# Substitutions in a minibinder against an AMP-binding enzyme C-terminal domain

The target is a bacterial AMP-binding enzyme C-terminal domain-containing protein.

Target sequence: MIISGGENIYCAELENAIAEHPWVREVAVIGRPDERWGQVPVAVVAVAPEGGLSLRELTGFLTGRLASFKLPKDLVVLPGLPRNAGGKVDKGVLRAQDEASAPAPA

Starting binder sequence: SPAEAQRRLNEALGLEYIEYIRELRARLRRARDRDDRADIRRHLRRVIRWFPAYLRPIGEDEYSESFRREAREVLQ

Co-folded model of the target and the binder:
């Protein structure tokens, strides 16, 4: 669960909606710290054909399927997502990688 | 062991990243359109930035020497 601007955003709801996109093979939604909202949703996806899915295209697909405050603020496209030995996507690794890729705070 | 199983999973995914980076570079060499080339470069840069950070939870010494060599090559 992500809390953004005091609103509850359930990762499974976003993940289920994003997974309906025909190009998405795997998806995980993580929370990213944000000065204004506390957290914002980030979609991390593995895509099937060319890895060419953009945030603009994903957001257009999700419009009308999700309330606007639930839309992801960033999209990370990868060839695959890290998994633990139990076969589940390792969101701890994804959050650590997202933090490491962010610009340093002022 | 659970640690060994996790290491094998991470190495297998790392190999997927290596092949994907090589493919993106090949696509960039073939691409003629200026906007397509810019998009491929941006995507390649993001994938490369995530690759080393993805391996950080498991120490580099825990991966095979051949994997580490290939990873260094694609990140140059």

Every structure and outcome described here is computed, and none is measured.

## 1. Variant R45E

Consider R45E, which reverses a charge in the binder's second helix, where Arg45 has no lasting contact with the target. The substitution is predicted to help binding, and the variant becomes the working design.

Glu45 also stays clear of the target, and binder Trp50 loses a hydrogen bond to target Ser101. The contacts do not explain the gain.

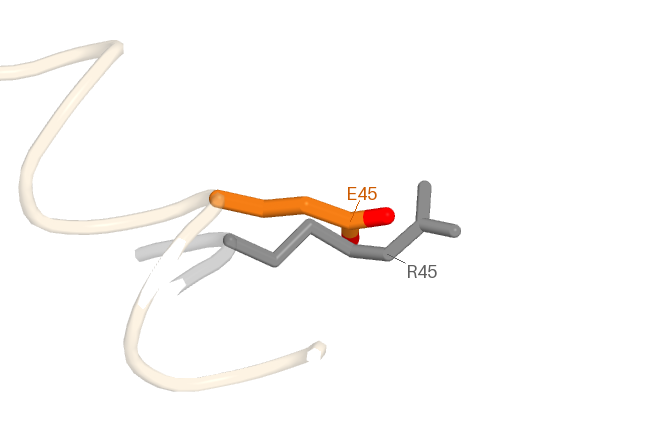
R45E, with the old side chain gray and the new one orange; target residues, blue in close-ups, are too distant to appear here. Throughout, dashed lines are the polar contacts of just the one model drawn; the text follows the consensus of the predictions, so the two can differ.

## 2. Variant L9K

Leu9, in the binder's first helix, grazes the target loop formed by Arg83, Asn84 and Ala85. Following L9K, the target is expected to be bound less well than by the working design, so Leu9 stays.

Lys9 makes no persistent contact with the target. A positive charge may be unwelcome so near target Arg83.

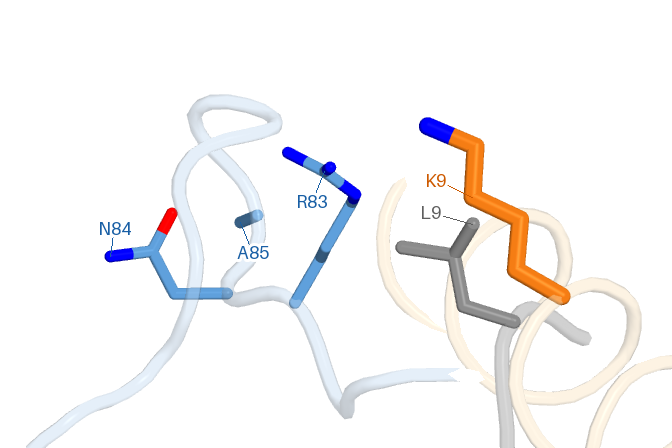
L9K beside target Arg83, Asn84 and Ala85.

## 3. Variant Q6H, W50Q

Gln6, in the binder's first helix, hydrogen-bonds to the backbone of target Arg83 and Ala85 and rests against Asn84. Binder Trp50, in the second helix, lies against target Val44, Val76, Leu78, Leu94, Gln97 and Asp98. The modelled grip of the Q6H, W50Q variant loosens greatly, and both substitutions are discarded.

The variant cannot be placed reliably on the target, so its contacts are unknown. A small polar amide probably covers the hydrophobic patch poorly compared with an indole ring, and histidine may fail to reproduce the hydrogen bonds of Gln6. The two effects cannot be separated.

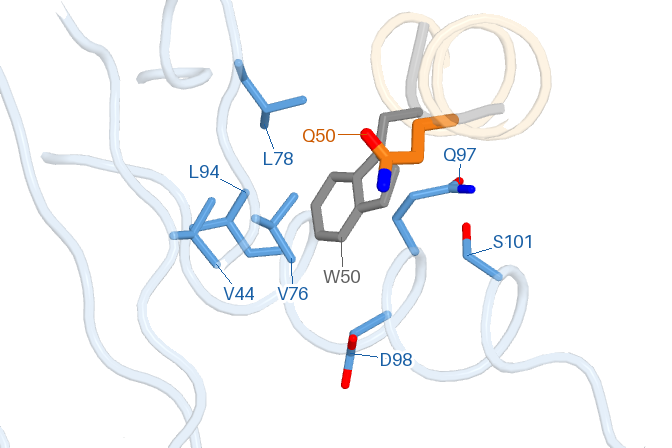
W50Q, with the variant laid onto the earlier design's pose, near target Val44, Val76, Leu78, Leu94 and Gln97.

## 4. Variant P57I

Pro57, late in the binder's second helix, only brushes target Val93. With the working design as the baseline, P57I raises predicted affinity by a large margin and is carried forward.

Ile57 nestles against Val93, Ala96 and Gln97 of a target helix. Its branched hydrocarbon probably fills space that proline leaves open, and restoring a backbone NH may also steady the binder's helix.

The interface adjusts elsewhere. Binder Glu16 and Tyr20 gain contact with target Pro79 and Leu78, respectively, and binder Tyr17 trades a hydrogen bond to the backbone of target Gly80 for one to Gln97. Binder Arg49 loses a backbone hydrogen bond to target Gln97, and binder Tyr54 leaves target Pro82.

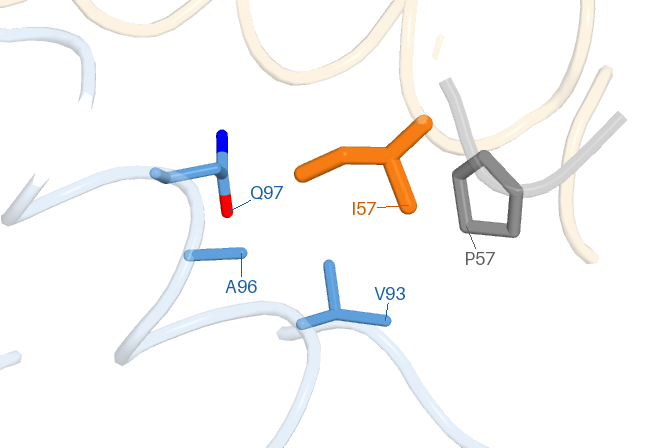
P57I, with the old binder laid onto the new pose, beside target Val93, Ala96 and Gln97.

## 5. Variant V47I, W50N

Now take V47I and W50N, both in the binder's second helix. Val47 just reaches target Leu78, while binder Trp50 covers target Val76, Leu78, Leu94, Gln97, Asp98 and Ser101. The pair is predicted to hurt binding and is not kept.

Ile47 skims target Val77, Leu78 and Pro79. Asn50 keeps the backbone hydrogen bond to target Gln97 and adds a hydrogen bond to Ser101, but its packing shrinks to Leu78. Binder Ala53 gains contact with target Ala100, whereas binder Tyr20, Arg46 and Arg49 lose interactions with target Leu78, Val76 and Ser101, respectively. Lost aromatic coverage is the likeliest cause, although neither substitution is tested alone.

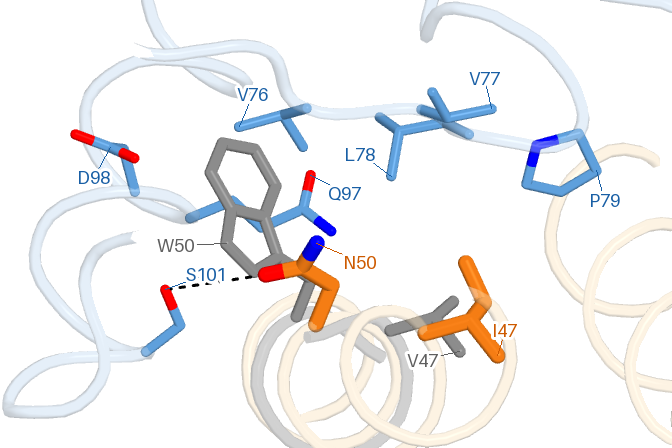
W50N and V47I among target Val76, Val77, Leu78, Pro79, Gln97 and Ser101.

## 6. Variant E16R

Glu16, in the binder's first helix, leans on target Pro79. Following E16R, the target is expected to be bound about as well as by the working design, which stays unchanged.

Arg16 keeps that contact, hydrogen-bonds to the Pro79 backbone and forms a salt bridge with target Glu26. The cost of desolvating and ordering a long charged side chain may cancel what these bonds provide.

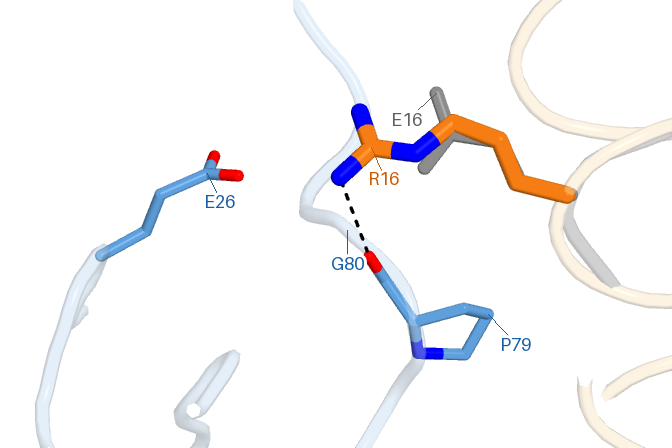
E16R with target Glu26, Pro79 and Gly80.

## 7. Variant Y17H

Tyr17, in the binder's first helix, lies over target Leu78 and Pro79 and hydrogen-bonds to Gln97. The computed grip of the Y17H variant loosens, so tyrosine is retained.

His17 keeps only the Pro79 contact, while binder His43 gains a hydrogen bond to the backbone of target Leu53. The smaller ring seems too short to bridge the target's strand and helix, a plausible cost in this sequence context.

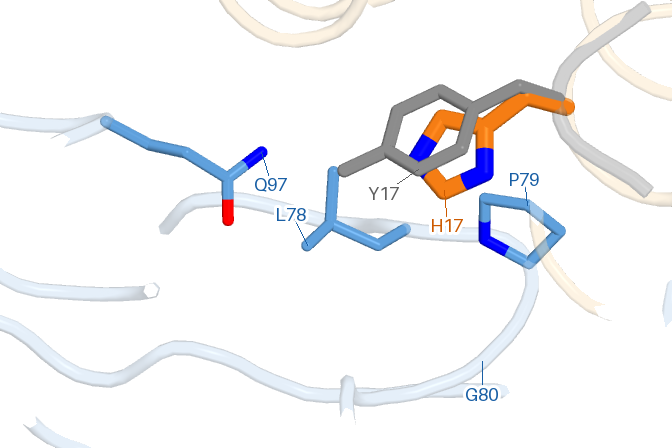
Y17H with target Leu78, Pro79, Gly80 and Gln97.

## 8. Variant P52V, E60F

Consider P52V, in the binder's second helix, together with E60F, in the loop that follows. Neither original residue has a stable contact with the target. The pair is predicted to help binding, and both substitutions enter the working design.

Val52 and Phe60 likewise stay off the target, and binder Tyr20 loses its contact with target Leu78, so the interface offers no explanation. Removing a helical proline could favor the bound conformation, but either substitution might be responsible.

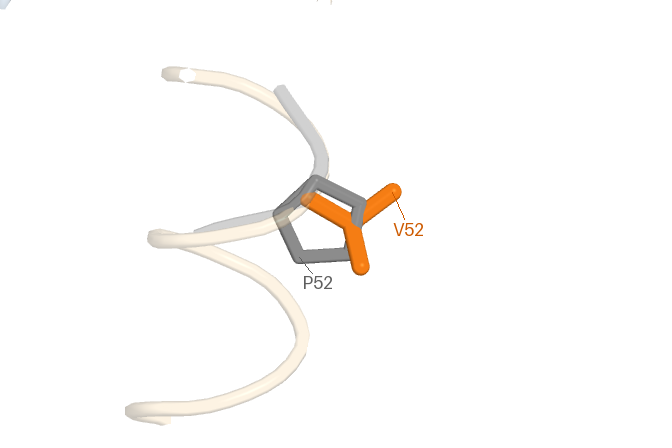
P52V, with no target residue near enough to be drawn.

## 9. Variant L9V, V47L

Binder Leu9 sits at the fringe of target Arg83, Asn84 and Ala85, and binder Val47 lightly touches target Val77. Relative to the working design, L9V with V47L keeps predicted affinity near baseline, and neither is adopted.

Val9 settles against target Arg83, while Leu47 grazes target Val77, Leu78 and Pro79. These peripheral positions appear to tolerate an exchange of aliphatic side chains.

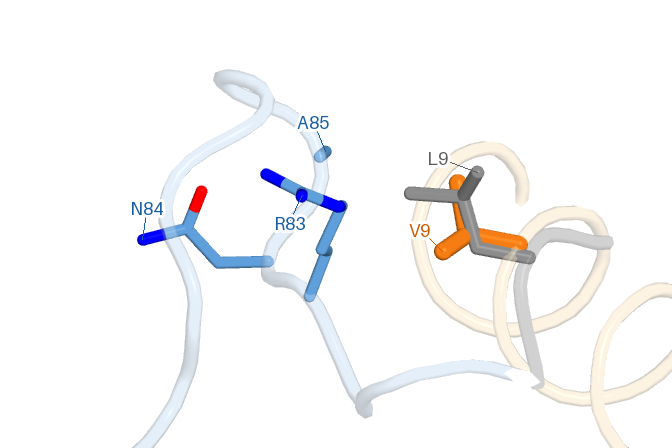
L9V beside target Arg83, Asn84 and Ala85.

## 10. Variant E16R, W50Y

Binder Glu16 now only brushes target Pro79 and Gly80, while binder Trp50 covers target Val76, Leu78, Gln97, Asp98 and Ser101. Following E16R and W50Y, the target is predicted to be bound about as well as before, and the working design stands.

Arg16 again bonds to target Glu26 and the Pro79 backbone. Tyr50 covers the same residues as tryptophan, keeps the backbone hydrogen bond to target Gln97 and also hydrogen-bonds to Asp98. Since E16R alone makes little difference in variant 6, another large aromatic ring can probably stand in for the indole.

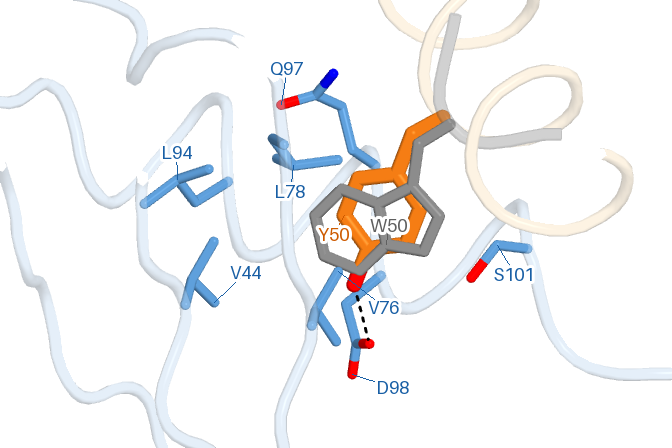
W50Y among target Val44, Val76, Leu78, Leu94, Gln97, Asp98 and Ser101.

## 11. Variant Y20I

Tyr20, in the binder's first helix, rests on target Pro79. The modelled grip of the Y20I variant neither tightens nor loosens appreciably, and Tyr20 stays.

Ile20 meets target Pro79 and Glu50, and binder His43 gains a hydrogen bond to the backbone of target Val77. Nonpolar contact seems sufficient here, with or without a ring.

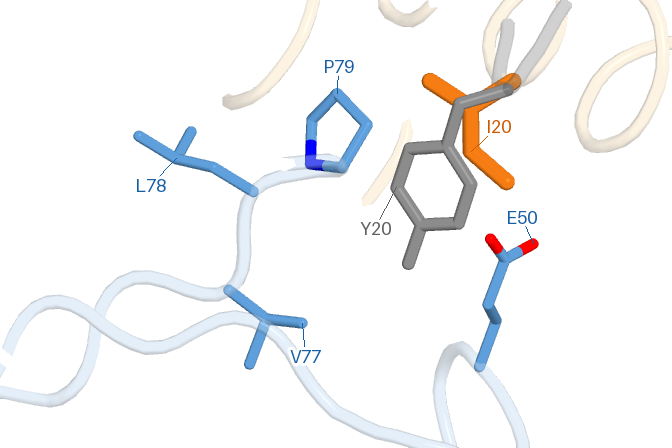
Y20I with target Glu50, Val77, Leu78 and Pro79.

## 12. Variant E16I, Y17H

Binder Glu16 skims target Pro79 and Gly80, and its neighbor Tyr17 spans target Leu78, Pro79 and Gln97. With the working design as the reference, E16I with Y17H leaves predicted affinity about level and is not carried forward.

Ile16 and His17 both lie against target Pro79, and binder Leu13 gains contact with target Leu81. This added packing may offset the shorter reach of histidine. However, the working design has also changed since Y17H was tried alone, so the compensation cannot be firmly assigned to Ile16.

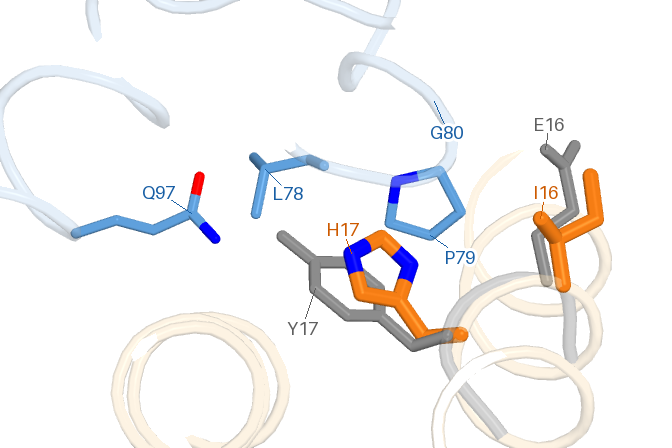
Y17H and E16I with target Leu78, Pro79, Gly80 and Gln97.

## 13. Variant E16M

Take E16M, which removes the charge from a binder residue in glancing contact with target Pro79 and Gly80. Predicted binding is essentially unchanged, and Glu16 remains.

Met16 sits more closely against target Pro79, but presumably buries too little surface to matter.

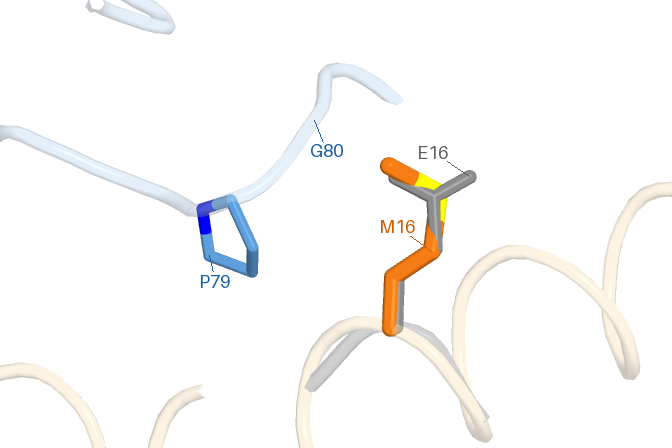
E16M beside target Pro79 and Gly80.

## 14. Variant R27V

Arg27, in the binder's first helix, makes marginal contact with target Glu50. Following R27V, the target is expected to be bound about as well as by the working design, which is retained.

Val27 has no regular contact with the target. Despite their opposite charges, the original pair probably contributes little.

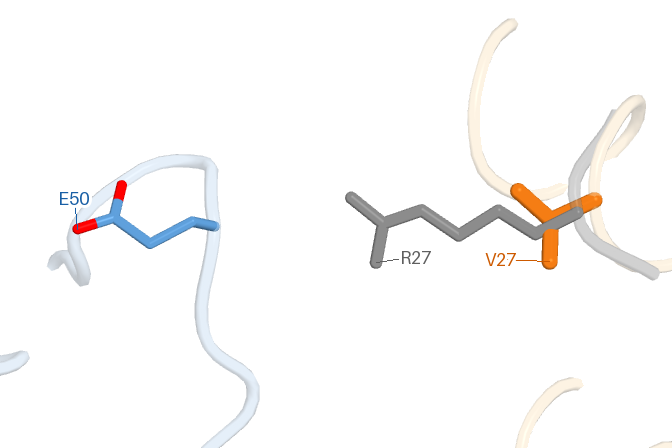
R27V near target Glu50.

## 15. Variant I57Y

Binder Ile57 fits against target Val93, Ala96 and Gln97. The computed grip of the I57Y variant is about as tight as before, so isoleucine stays.

Tyr57 holds on to target Val93 and Ala96 but gives up Gln97. The site appears to accept hydrophobic bulk in more than one shape.

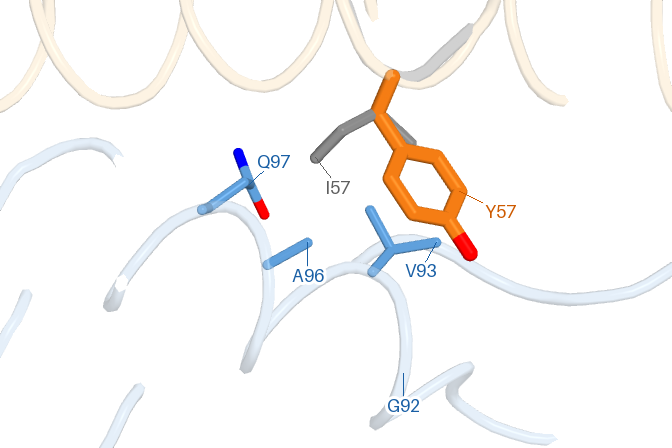
I57Y with target Gly92, Val93, Ala96 and Gln97.

## 16. Variant R49S

Arg49, in the binder's second helix, just reaches target Ser101. Against the working design, R49S keeps predicted affinity near baseline and is not adopted.

Ser49 hydrogen-bonds to target Ser101. This bond may simply replace those that both hydroxyls would make with water.

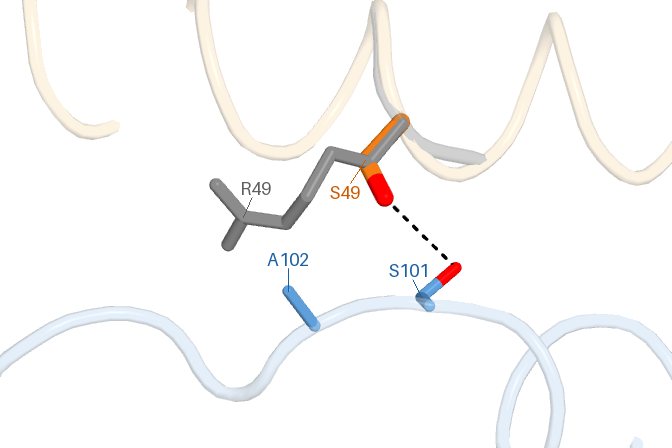
R49S beside target Ser101 and Ala102.

## 17. Variant E16A, E65P

Consider E16A with E65P. Binder Glu16 grazes target Pro79 and Gly80, while Glu65, in the binder's third helix, has no sustained target contact. The pair leaves predicted binding much the same and is not kept.

Ala16 rests on target Pro79, and binder Pro65 remains off the interface. Even a methyl group seems adequate at position 16, and any helix disturbance from the proline is not evident in the outcome.

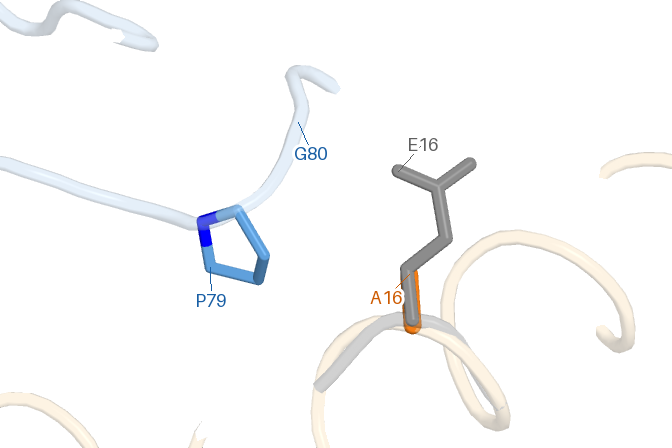
E16A beside target Pro79 and Gly80.

## The resulting design and what the target wants

The best design is variant 8, which carries R45E, P52V, P57I and E60F. It is predicted to bind far better than the starting design, and its interface is modelled with confidence.

Final binder sequence: SPAEAQRRLNEALGLEYIEYIRELRARLRRARDRDDRADIRRHLERVIRWFVAYLRIIGFDEYSESFRREAREVLQ

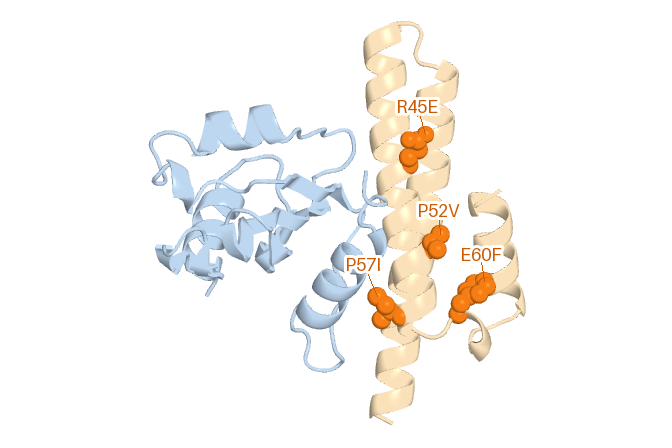
The whole final complex, with the target pale blue, the binder pale orange and the side chains that differ from the start as orange spheres.

The predictions favor a large aromatic residue at binder position 50, tryptophan or probably tyrosine, covering target Val76 and Leu78 and the helix around Gln97. They favor hydrophobic bulk at position 57, isoleucine or tyrosine, against target Val93 and Ala96. At position 17 they favor tyrosine, which links target Leu78 and Pro79 to Gln97, although histidine is tolerated in one combination.

Polar anchoring in the model comes from binder Gln6, which bonds to the backbone of target Arg83 and Ala85, and binder Arg46, which pairs with target Asp74 and bonds to the Leu75 backbone. Binder Leu13, His43, Ala53 and Tyr54 add packing. None of these is varied alone, so their preferences remain open. Away from the interface, the predictions favor Glu45 and the Val52, Phe60 pair in the binder.

The changes they disfavor are lysine at binder position 9, proline at 57 and, judging from paired substitutions, small polar amides at 50. Binder positions 16, 20, 27 and 49 tolerate the substitutions tried, and the extra hydrogen bonds or salt bridge formed there bring no predicted gain.